The target was the ribosome maturation factor RimM from Chloroflexota: MPERASVSKQSNTEWVTVGQVVALFGVRGELKVRLLTDIPNRFSELDAVYVGQQHTRHVIESVRPYKGEMIILKLANFDDANAAEALRNAELQIPLSKVAKLPPDSYYQHDILGLQVLTLGGKAVGTIVDIIVTGSNDVYVVKTLDGTQQLIPAIKDVIKQIDLIRRTMHIDPIPGLLDNSDEQDREEEESAEEAKGIQG

The starting binder was a nanobody: QVQLVESGGGLVRPGGSLRLSCAASGSSFSSYIMGWYRQAPGKQRELVARIYTSGDPKYADSVKGRFTISRDNAKNAVYLQMNSLKPEDTAVYYCNARHKWYPDDEYWGQGTQVTVSS

Folding the sequences together gives this model.
């Protein structure tokens, strides 16, 4: 008697929930999304997410890390808060077949050297110029714009996203880790003024 | 950093066609959302077409059916095929690149003039 495996295999589109919308963010249609995976940079490799019982495809316009296990997500065609309200509490899904295609969360030293380091708020810290290998965790040596060096521990609480395509690293600094506190007010006003305008 | 250089602008009669090209310097082109914007004298810059990293396009209503955006990630290039051109399409056309992961990482080209006139 042949087995009944055809029922589960006929469901060739099995879905994995990768995040849940918890709030709107701002007025331009951005969403605060709680990640239901351990690897935030996997969202940066996705082109689309699927929502609802019909699994409606929504193209990802932008994604950036946020505090905790969250991201700020912008979907194409959701351009104001009214449009985005339909997505409140929505589960964001991808096909199971795409899970195996996401890159692993590991990096060679030559890939890390030269990355531009930014805080989660988008403030530039500097460029990685060296890696100090210790007996426990590595330490990234970041040369700041003023020519000083900052030592950034390579731990999950601090290193939030590595993008080897853009050559950037986003960090969540522990208080006192960075000597950037003298410009905290300028940091918070930076969104209205793009003095650099780019991450390069 | 990314530098964008547009080409293909010029003078064309109404009903004619032009193809704009934008060459991007640097790596990571496939991670950028590419777009074309235009600015006519005395008007604000407006979106013409955008192509997401997925390959999905988006068009302004005024150009749907007439313009086609495409990208070639191997050549670090984005194109705008403009057909059935009208005088109101006259503007400086700008190439734009915006990184998907970091919203402030955005670059603009110098622009190329498109003039549609008898």
């Amino acid at each position: 008697m042949p087995e009944r495996a055809s029922v589960s295999k006929q469901s060739n589109t099995e879905w994995v929930t990768v995040g849940q919308v918890v709030a709107l963010f701002g007025v331009r249609g951005e969403l605060k999304v709680r990640l239901l995976t351990d690897i935030p940079n996997r969202f940066s490799e996705l082109d689309a997410v699927y929502v609802g019982q019909q699994h409606t495809r929504h193209v990802i316009e932008s994604v950036r890390p946020y505090k905790g296990e969250m991201i700020i997500l912008k979907l194409a065609n959701f351009d104001d808060a009214n449009a985005a309200e339909a997505l409140r509490n929505a589960e964001l899904q991808i096909p199971l077949s795409k899970v195996a295609k996401l890159p692993p969360d590991s990096y060679y030293q030559h890939d890390i050297l030269g990355l531009q380091v930014l805080t989660l708020g988008g403030k530039a810290v500097g460029t990685i110029v060296d890696i100090i290998v210790t007996g426990s965790n590595d330490v990234y040596v970041v040369k700041t714009l003023d020519g000083t060096q900052q030592l950034i521990p390579a731990i999950k609480d601090v290193i939030k996203q590595i993008d080897l395509i853009r050559r950037t690293m986003h960090i969540d600094p522990i208080p006192g880790l960075l000597d950037n506190s003298d410009e905290q007010d300028r940091e918070e006003e930076e969104s209205a003024e793009e003095a650099k305008g780019i991450q390069g | 950093q990314v530098q964008l250089v547009e080409s293909g602008g010029g003078l064309v009669r109404p009903g004619g066609s032009l193809r704009l090209s934008c060459a991007a310097s640097g790596s990571s082109f496939s991670s950028y959302i590419m777009g074309w914007y235009r600015q006519a004298p005395g008007k604000q810059r407006e979106l013409v077409a955008r192509i997401y990293t997925s390959g999905d396009p988006k068009y302004a209503d005024s150009v749907k059916g007439r313009f086609t955006i495409s990208r070639d990630n191997a050549k670090n290039a984005v194109y705008l095929q403009m057909n059935s051109l009208k005088p109101e399409d006259t503007a400086v056309y700008y190439c734009n690149a915006r990184h998907k992961w970091y919203p402030d990482d955005e670059y603009w080209g110098q622009g190329t003039q498109v003039t549609v006139s008898s």

Residues are numbered sequentially along each chain, not by an antibody scheme. Nothing here was measured; every structure and outcome is a prediction.

The site centred on the target's strand residues R57, V59 and E61 to R64, flanked by helical S44 and loop residues including L46, D47, I60, A76 and D79. Target E61 formed salt bridges with binder R50 and R98 and touched binder I33 and Y52. In the binder's CDR2, D56 paired with target R57, and K58 with target D79. In CDR3, K100 bonded backbone to backbone with target V63, while W101 and P103 lay against the surface nearby.

Introducing S31F+Y102R was predicted to improve binding, and this design became the incumbent. Binder position 31, in CDR1, had no steady target contact before or after. In CDR3, Y102 had grazed target V63 and G121, whereas R102 found no lasting partner. The pose shifted, removing the hydrogen bonds from binder Y52 to target E61 and binder T53 to target D47, along with W101's contact with target P65. These contacts did not explain the gain.

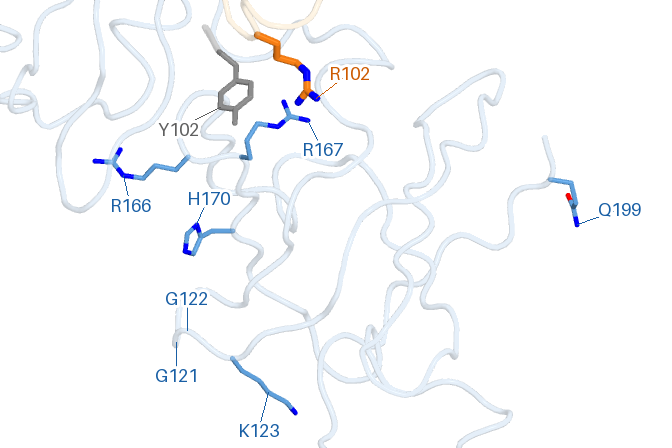
Y102R is shown near target G121, R166 and R167, with the old side chain gray, the new one orange and target residues blue. Only one of the repeated predictions is pictured each time, with dashes for its possible hydrogen bonds; the text follows the consensus of the predictions, so the two can differ.

With I33T+H99N, the binder was expected to bind less tightly, so the incumbent stayed. I33 in CDR1 had rested against target E61, which the smaller, more polar threonine only brushed. Position 99 in CDR3 made no steady contact in either form. Lost packing was a plausible cause, although H99N might have affected the loop's shape.

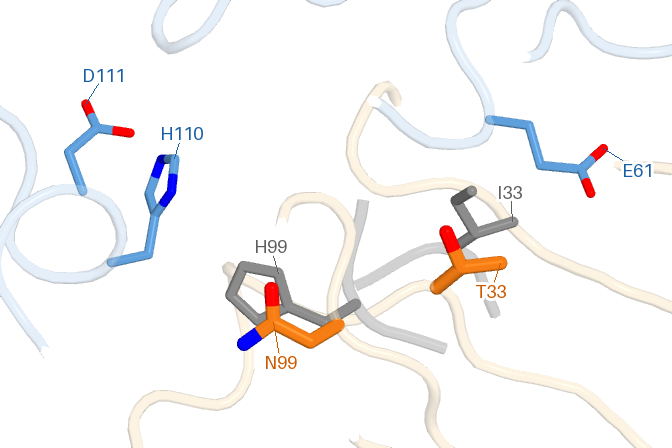
I33T+H99N is shown with target E61, H110 and D111.

Once R50T+W101Y was made, the modelled interaction was strengthened, and both mutations were carried forward. T50 in CDR2 gave up the salt bridge to target E61. Y101 kept the tryptophan's contact with target S44 and its hydrogen bond to that residue's backbone, and in a shifted pose it also reached target V63 and R166. The R50 bridge thus appeared dispensable, but neither mutation could be credited separately.

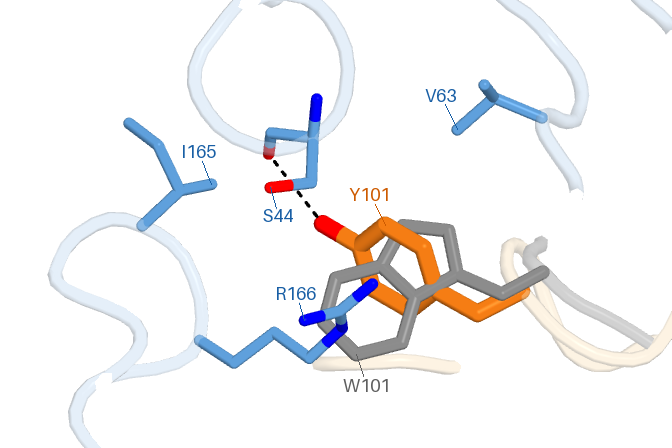
W101Y is shown with target S44, V63 and R166, the old binder laid onto the new pose.

Making Y101D+P103A would probably have compromised binding severely, and the design was dropped. In the incumbent, the Y101 ring lay against target S44, V63 and R166, and P103 against target S62 and R64. The variant could not be placed reliably, so any explanation had to rest on the old contacts. Aspartate offers charge in place of a broad ring, and alanine loosens a backbone that proline restrains; either could have unsettled CDR3.

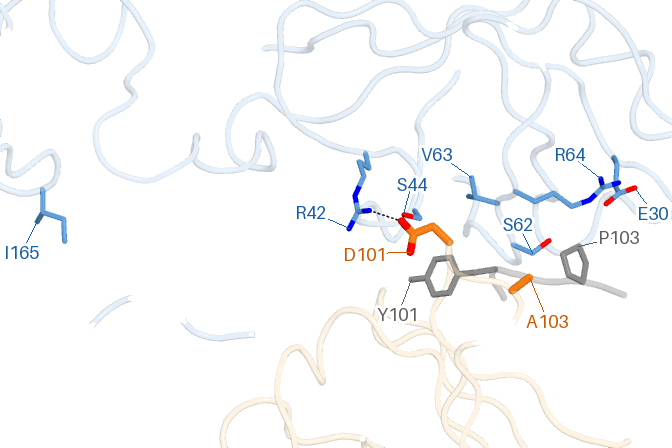
Y101D+P103A is shown with target S44, S62, V63 and R64.

With Y52N+Y101D, the computed association seemed to deteriorate sharply, leaving the incumbent in place. Y52 in CDR2 had spanned target V59, E61 and A76, a patch that asparagine is probably too small to cover. No dependable pose emerged. Y101D recurred here, raising suspicion against it, but the simultaneous loss of the Y52 ring kept its share unclear.

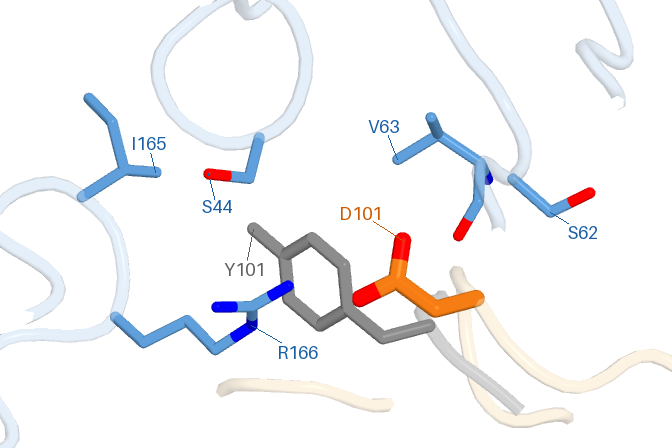
Y101D is overlaid on the incumbent's pose beside target S44, V63 and R166.

Introducing D56Y+K100T was predicted to weaken binding greatly, and neither mutation was kept. Binder D56 had paired with target R57 and touched V59, and tyrosine cannot supply its charge. K100 had hydrogen-bonded to the backbones of target L46 and V63 while lying along I60. The variant's placement was uncertain, but threonine presumably lacked the reach of lysine.

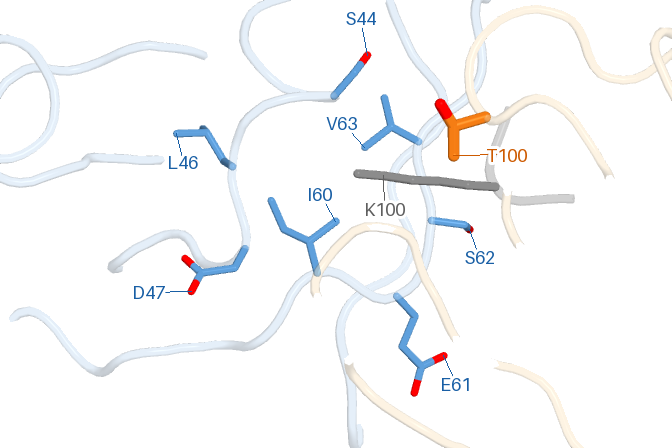
K100T is shown with target L46, I60 and V63.

With S54D+K100I, the binder was expected to bind far less tightly, and the incumbent stood. S54 in CDR2 had sat against target D47, so an aspartate there risked charge repulsion. Isoleucine at 100 retained hydrocarbon that might suit target I60, but had no amino group to offer the L46 backbone. Without a trustworthy pose, both explanations remained inferences.

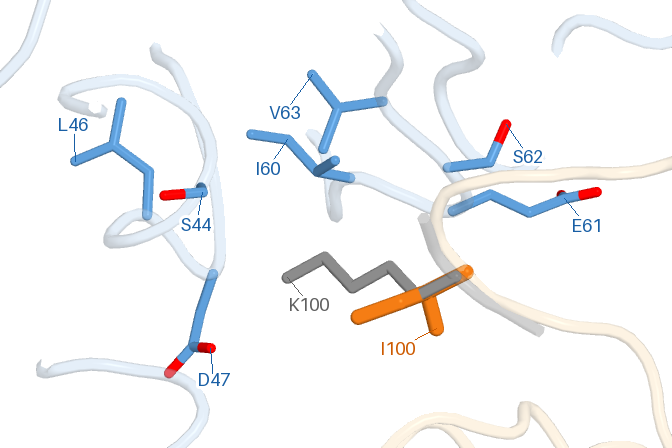
K100I is overlaid on the incumbent's pose beside target L46, I60 and V63.

Once Y52M+P103Y was made, the predicted interaction was badly undermined, and the design was set aside. Its contacts could not be assigned. Methionine is hydrophobic but lacks the flat face that Y52 had presented to target V59, E61 and A76. Tyrosine at 103 put a bulky ring where compact proline had fitted against target S62 and R64, possibly crowding them.

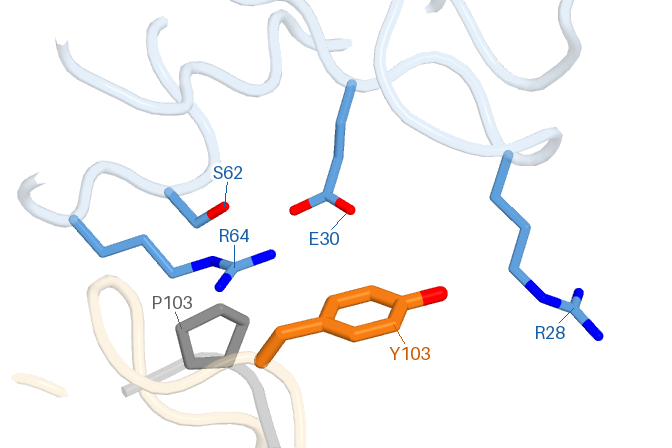
P103Y is overlaid on the incumbent's pose beside target S62 and R64.

With F31S+P57T, the modelled association seemed to deteriorate, and the incumbent was retained. In the incumbent's pose, binder F31 had come to lean on target R166, and returning to serine removed that contact. Binder position 57, in CDR2, had no steady partner as proline or threonine. The result suggested some value in a large residue at 31, though losing proline could also have loosened CDR2.

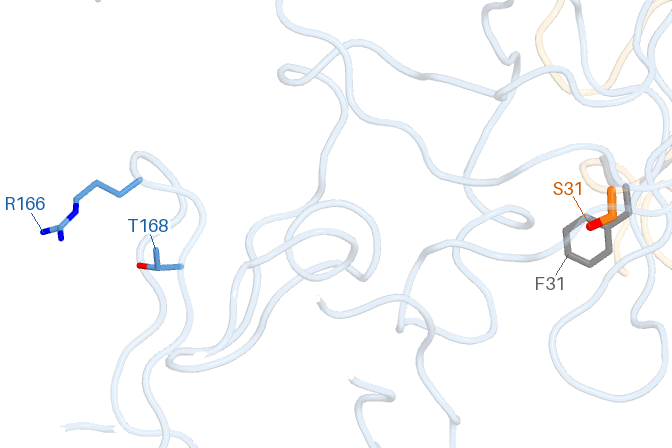
F31S is shown with target R166 and T168.

Making I33R+P103W would probably have compromised binding heavily, so both were discarded. An arginine replacing I33 beside target E61 might look attractive, but binder R98 already paired with that carboxylate, and there may have been little room. Tryptophan again put bulk where P103 had met target S62 and R64. No convincing pose was available to separate these possibilities.

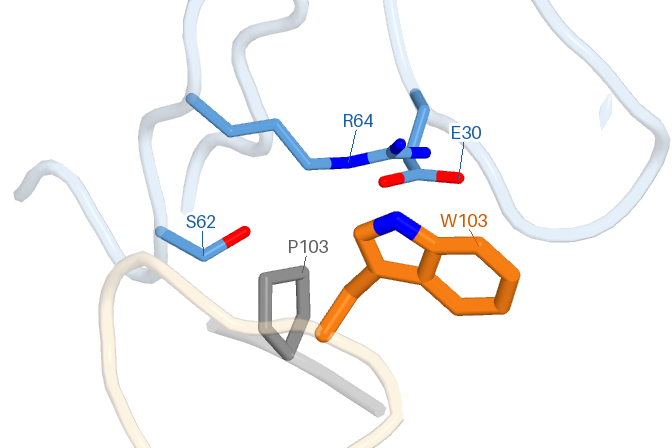
P103W is overlaid on the incumbent's pose beside target E30, S62 and R64.

With F31S+P103G, the computed association seemed to fall off steeply, and the incumbent remained. The mutations removed the ring touching target R166 and the proline touching S62 and R64, and the binder's position became uncertain. F31S had done less harm when paired with P57T, which pointed toward P103G. Since both smaller and larger replacements had accompanied heavy losses, proline's shape and rigidity probably mattered.

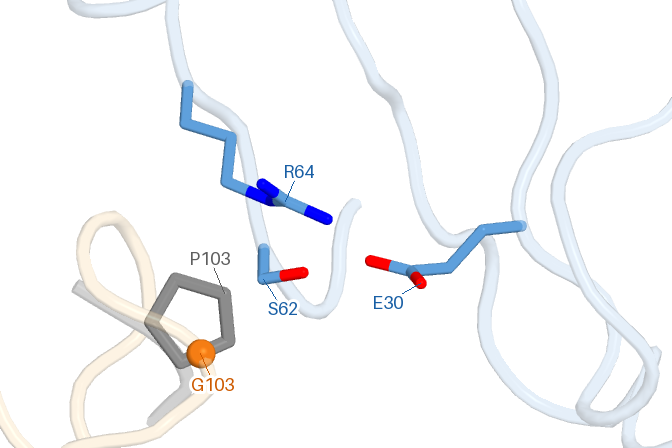
P103G is overlaid on the incumbent's pose beside target E30, S62 and R64.

Introducing K100E+Y101S was predicted to weaken binding drastically, and the design was rejected. Glutamate reversed the charge of a side chain that had donated a hydrogen bond to the target's L46 backbone, near acidic D47. Serine kept a hydroxyl at 101 but lost the ring that had met target S44, V63 and R166. Either change could account for the absence of a well-defined complex.

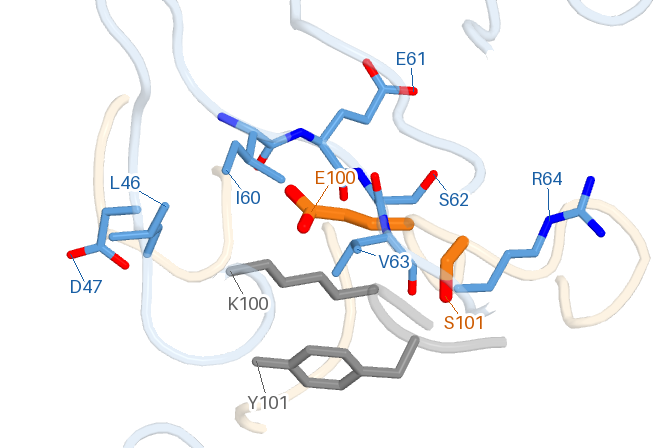
K100E+Y101S is overlaid on the incumbent's pose beside target L46, D47, I60 and V63.

With K100I+Y101F, the binder was expected to bind much less tightly, and the incumbent was unchanged. Each mutation deleted a side-chain hydrogen bond donor, lysine's to the backbone of target L46 and tyrosine's to that of S44. The variant had no reliable placement, and this design alone could not show which loss mattered.

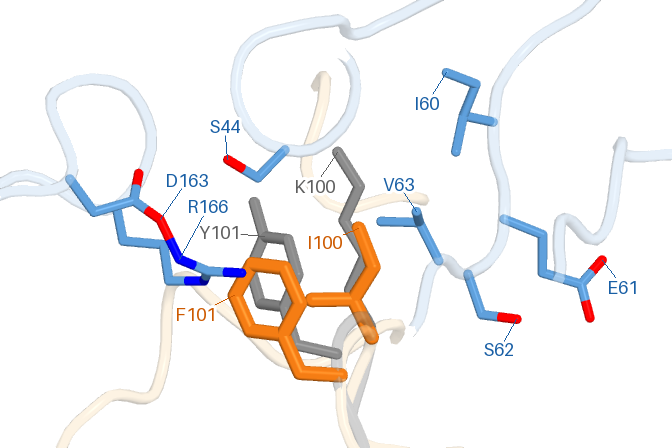
K100I+Y101F is overlaid on the incumbent's pose beside target S44, I60 and V63.

Once S54L+K100V was made, the modelled interaction was severely undermined, and the pair was not adopted. Leucine brought nonpolar bulk to where S54 had met target D47, while valine probably could not reach along target I60 toward L46. The pose was again unresolved. Every replacement of K100 had accompanied a large loss, whatever its partner mutation, which implicated the lysine without isolating it.

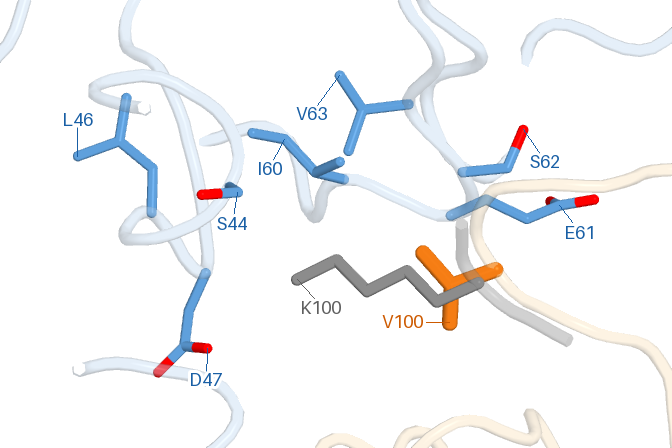
K100V is overlaid on the incumbent's pose beside target L46, I60 and V63.

With F31W+Y101F, the predicted association seemed to improve, and this design became the incumbent. W31 only skimmed target Y108, whereas F31 had rested on R166. F101 stayed against target S44 and V63 but lost the S44 hydrogen bond and the R166 contact. The contacts offered no clear reason for the gain. Still, the hydroxyl at 101 appeared unnecessary, making K100I the likelier culprit in K100I+Y101F.

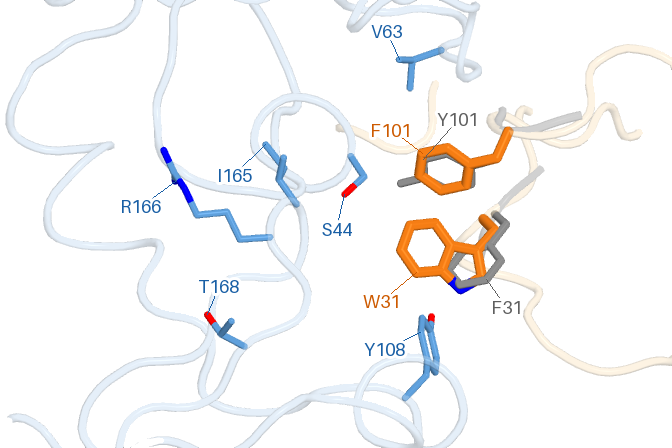
F31W+Y101F is shown with target S44, V63, Y108 and R166.

Making Y52D+K58Q would probably have compromised binding greatly, so the new incumbent stayed. Aspartate replaced the ring covering target V59, E61 and A76 with a charge likely to repel E61. Binder K58 had hydrogen-bonded to target N77 and formed a salt bridge with D79, a pairing neutral glutamine cannot reproduce. No credible pose showed what the new residues did.

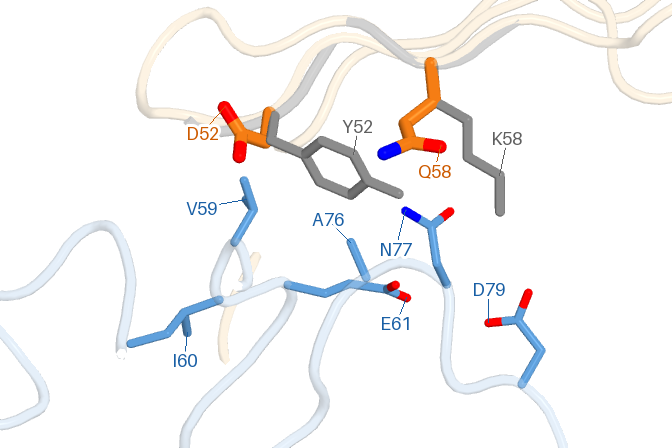
Y52D+K58Q is overlaid on the incumbent's pose beside target V59, E61, N77 and D79.

With Y52V+F101Y, the computed association seemed to deteriorate sharply, and neither mutation was retained. The variant could not be positioned with confidence. Tyrosine at 101 had previously fitted against target S44 and V63, as phenylalanine did, so suspicion fell mainly on Y52V. Like asparagine, methionine and aspartate, valine lacked an aromatic face to lay across target V59, E61 and A76.

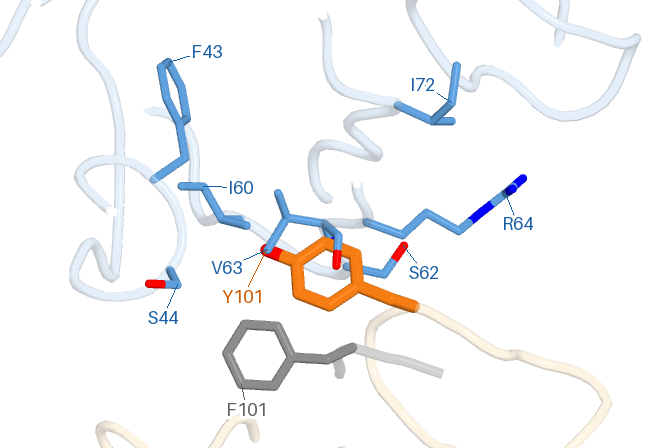
F101Y is overlaid on the incumbent's pose beside target S44, S62 and V63.

The best design overall carried S31W+R50T+W101F+Y102R relative to the start, had a confidently modelled interface, and was predicted to bind far better than the starting nanobody.

Its sequence was: QVQLVESGGGLVRPGGSLRLSCAASGSSFSWYIMGWYRQAPGKQRELVATIYTSGDPKYADSVKGRFTISRDNAKNAVYLQMNSLKPEDTAVYYCNARHKFRPDDEYWGQGTQVTVSS

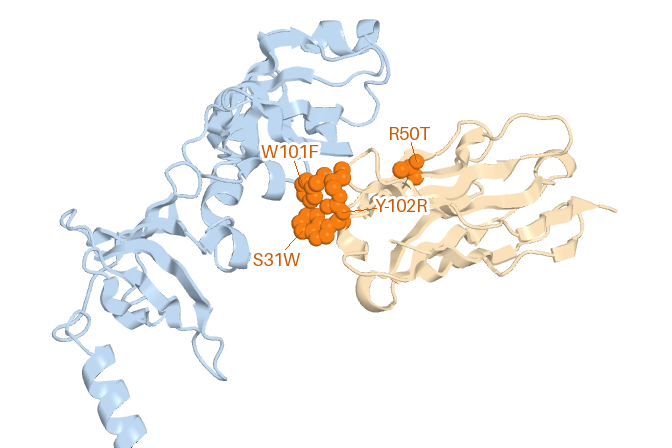
The final complex is shown with the target pale blue, the binder pale orange and the side chains that differ from the start as orange spheres.

Taken together, the predictions favored a binder that held the target's V59 to R64 stretch with both CDR2 and CDR3, although paired mutations left each residue's share an inference. In CDR3, they favored lysine at 100, reaching the target's L46 backbone; an aromatic ring at 101 against target S44 and V63, with phenylalanine sufficient; and proline at 103 against target S62 and R64. In CDR2, they favored tyrosine at 52 over target V59, E61 and A76, a small neutral residue at 54 beside target D47, and the charges of D56 and K58 opposite target R57 and D79. Binder I33 and R98 attended to target E61 with no apparent need for R50, and an aromatic residue at 31 accompanied gains for less clear reasons. The predictions disfavored designs that shortened K100 or reversed its charge, stripped the ring from 52 or 101, replaced P103, or set acidic side chains beside target D47 or E61.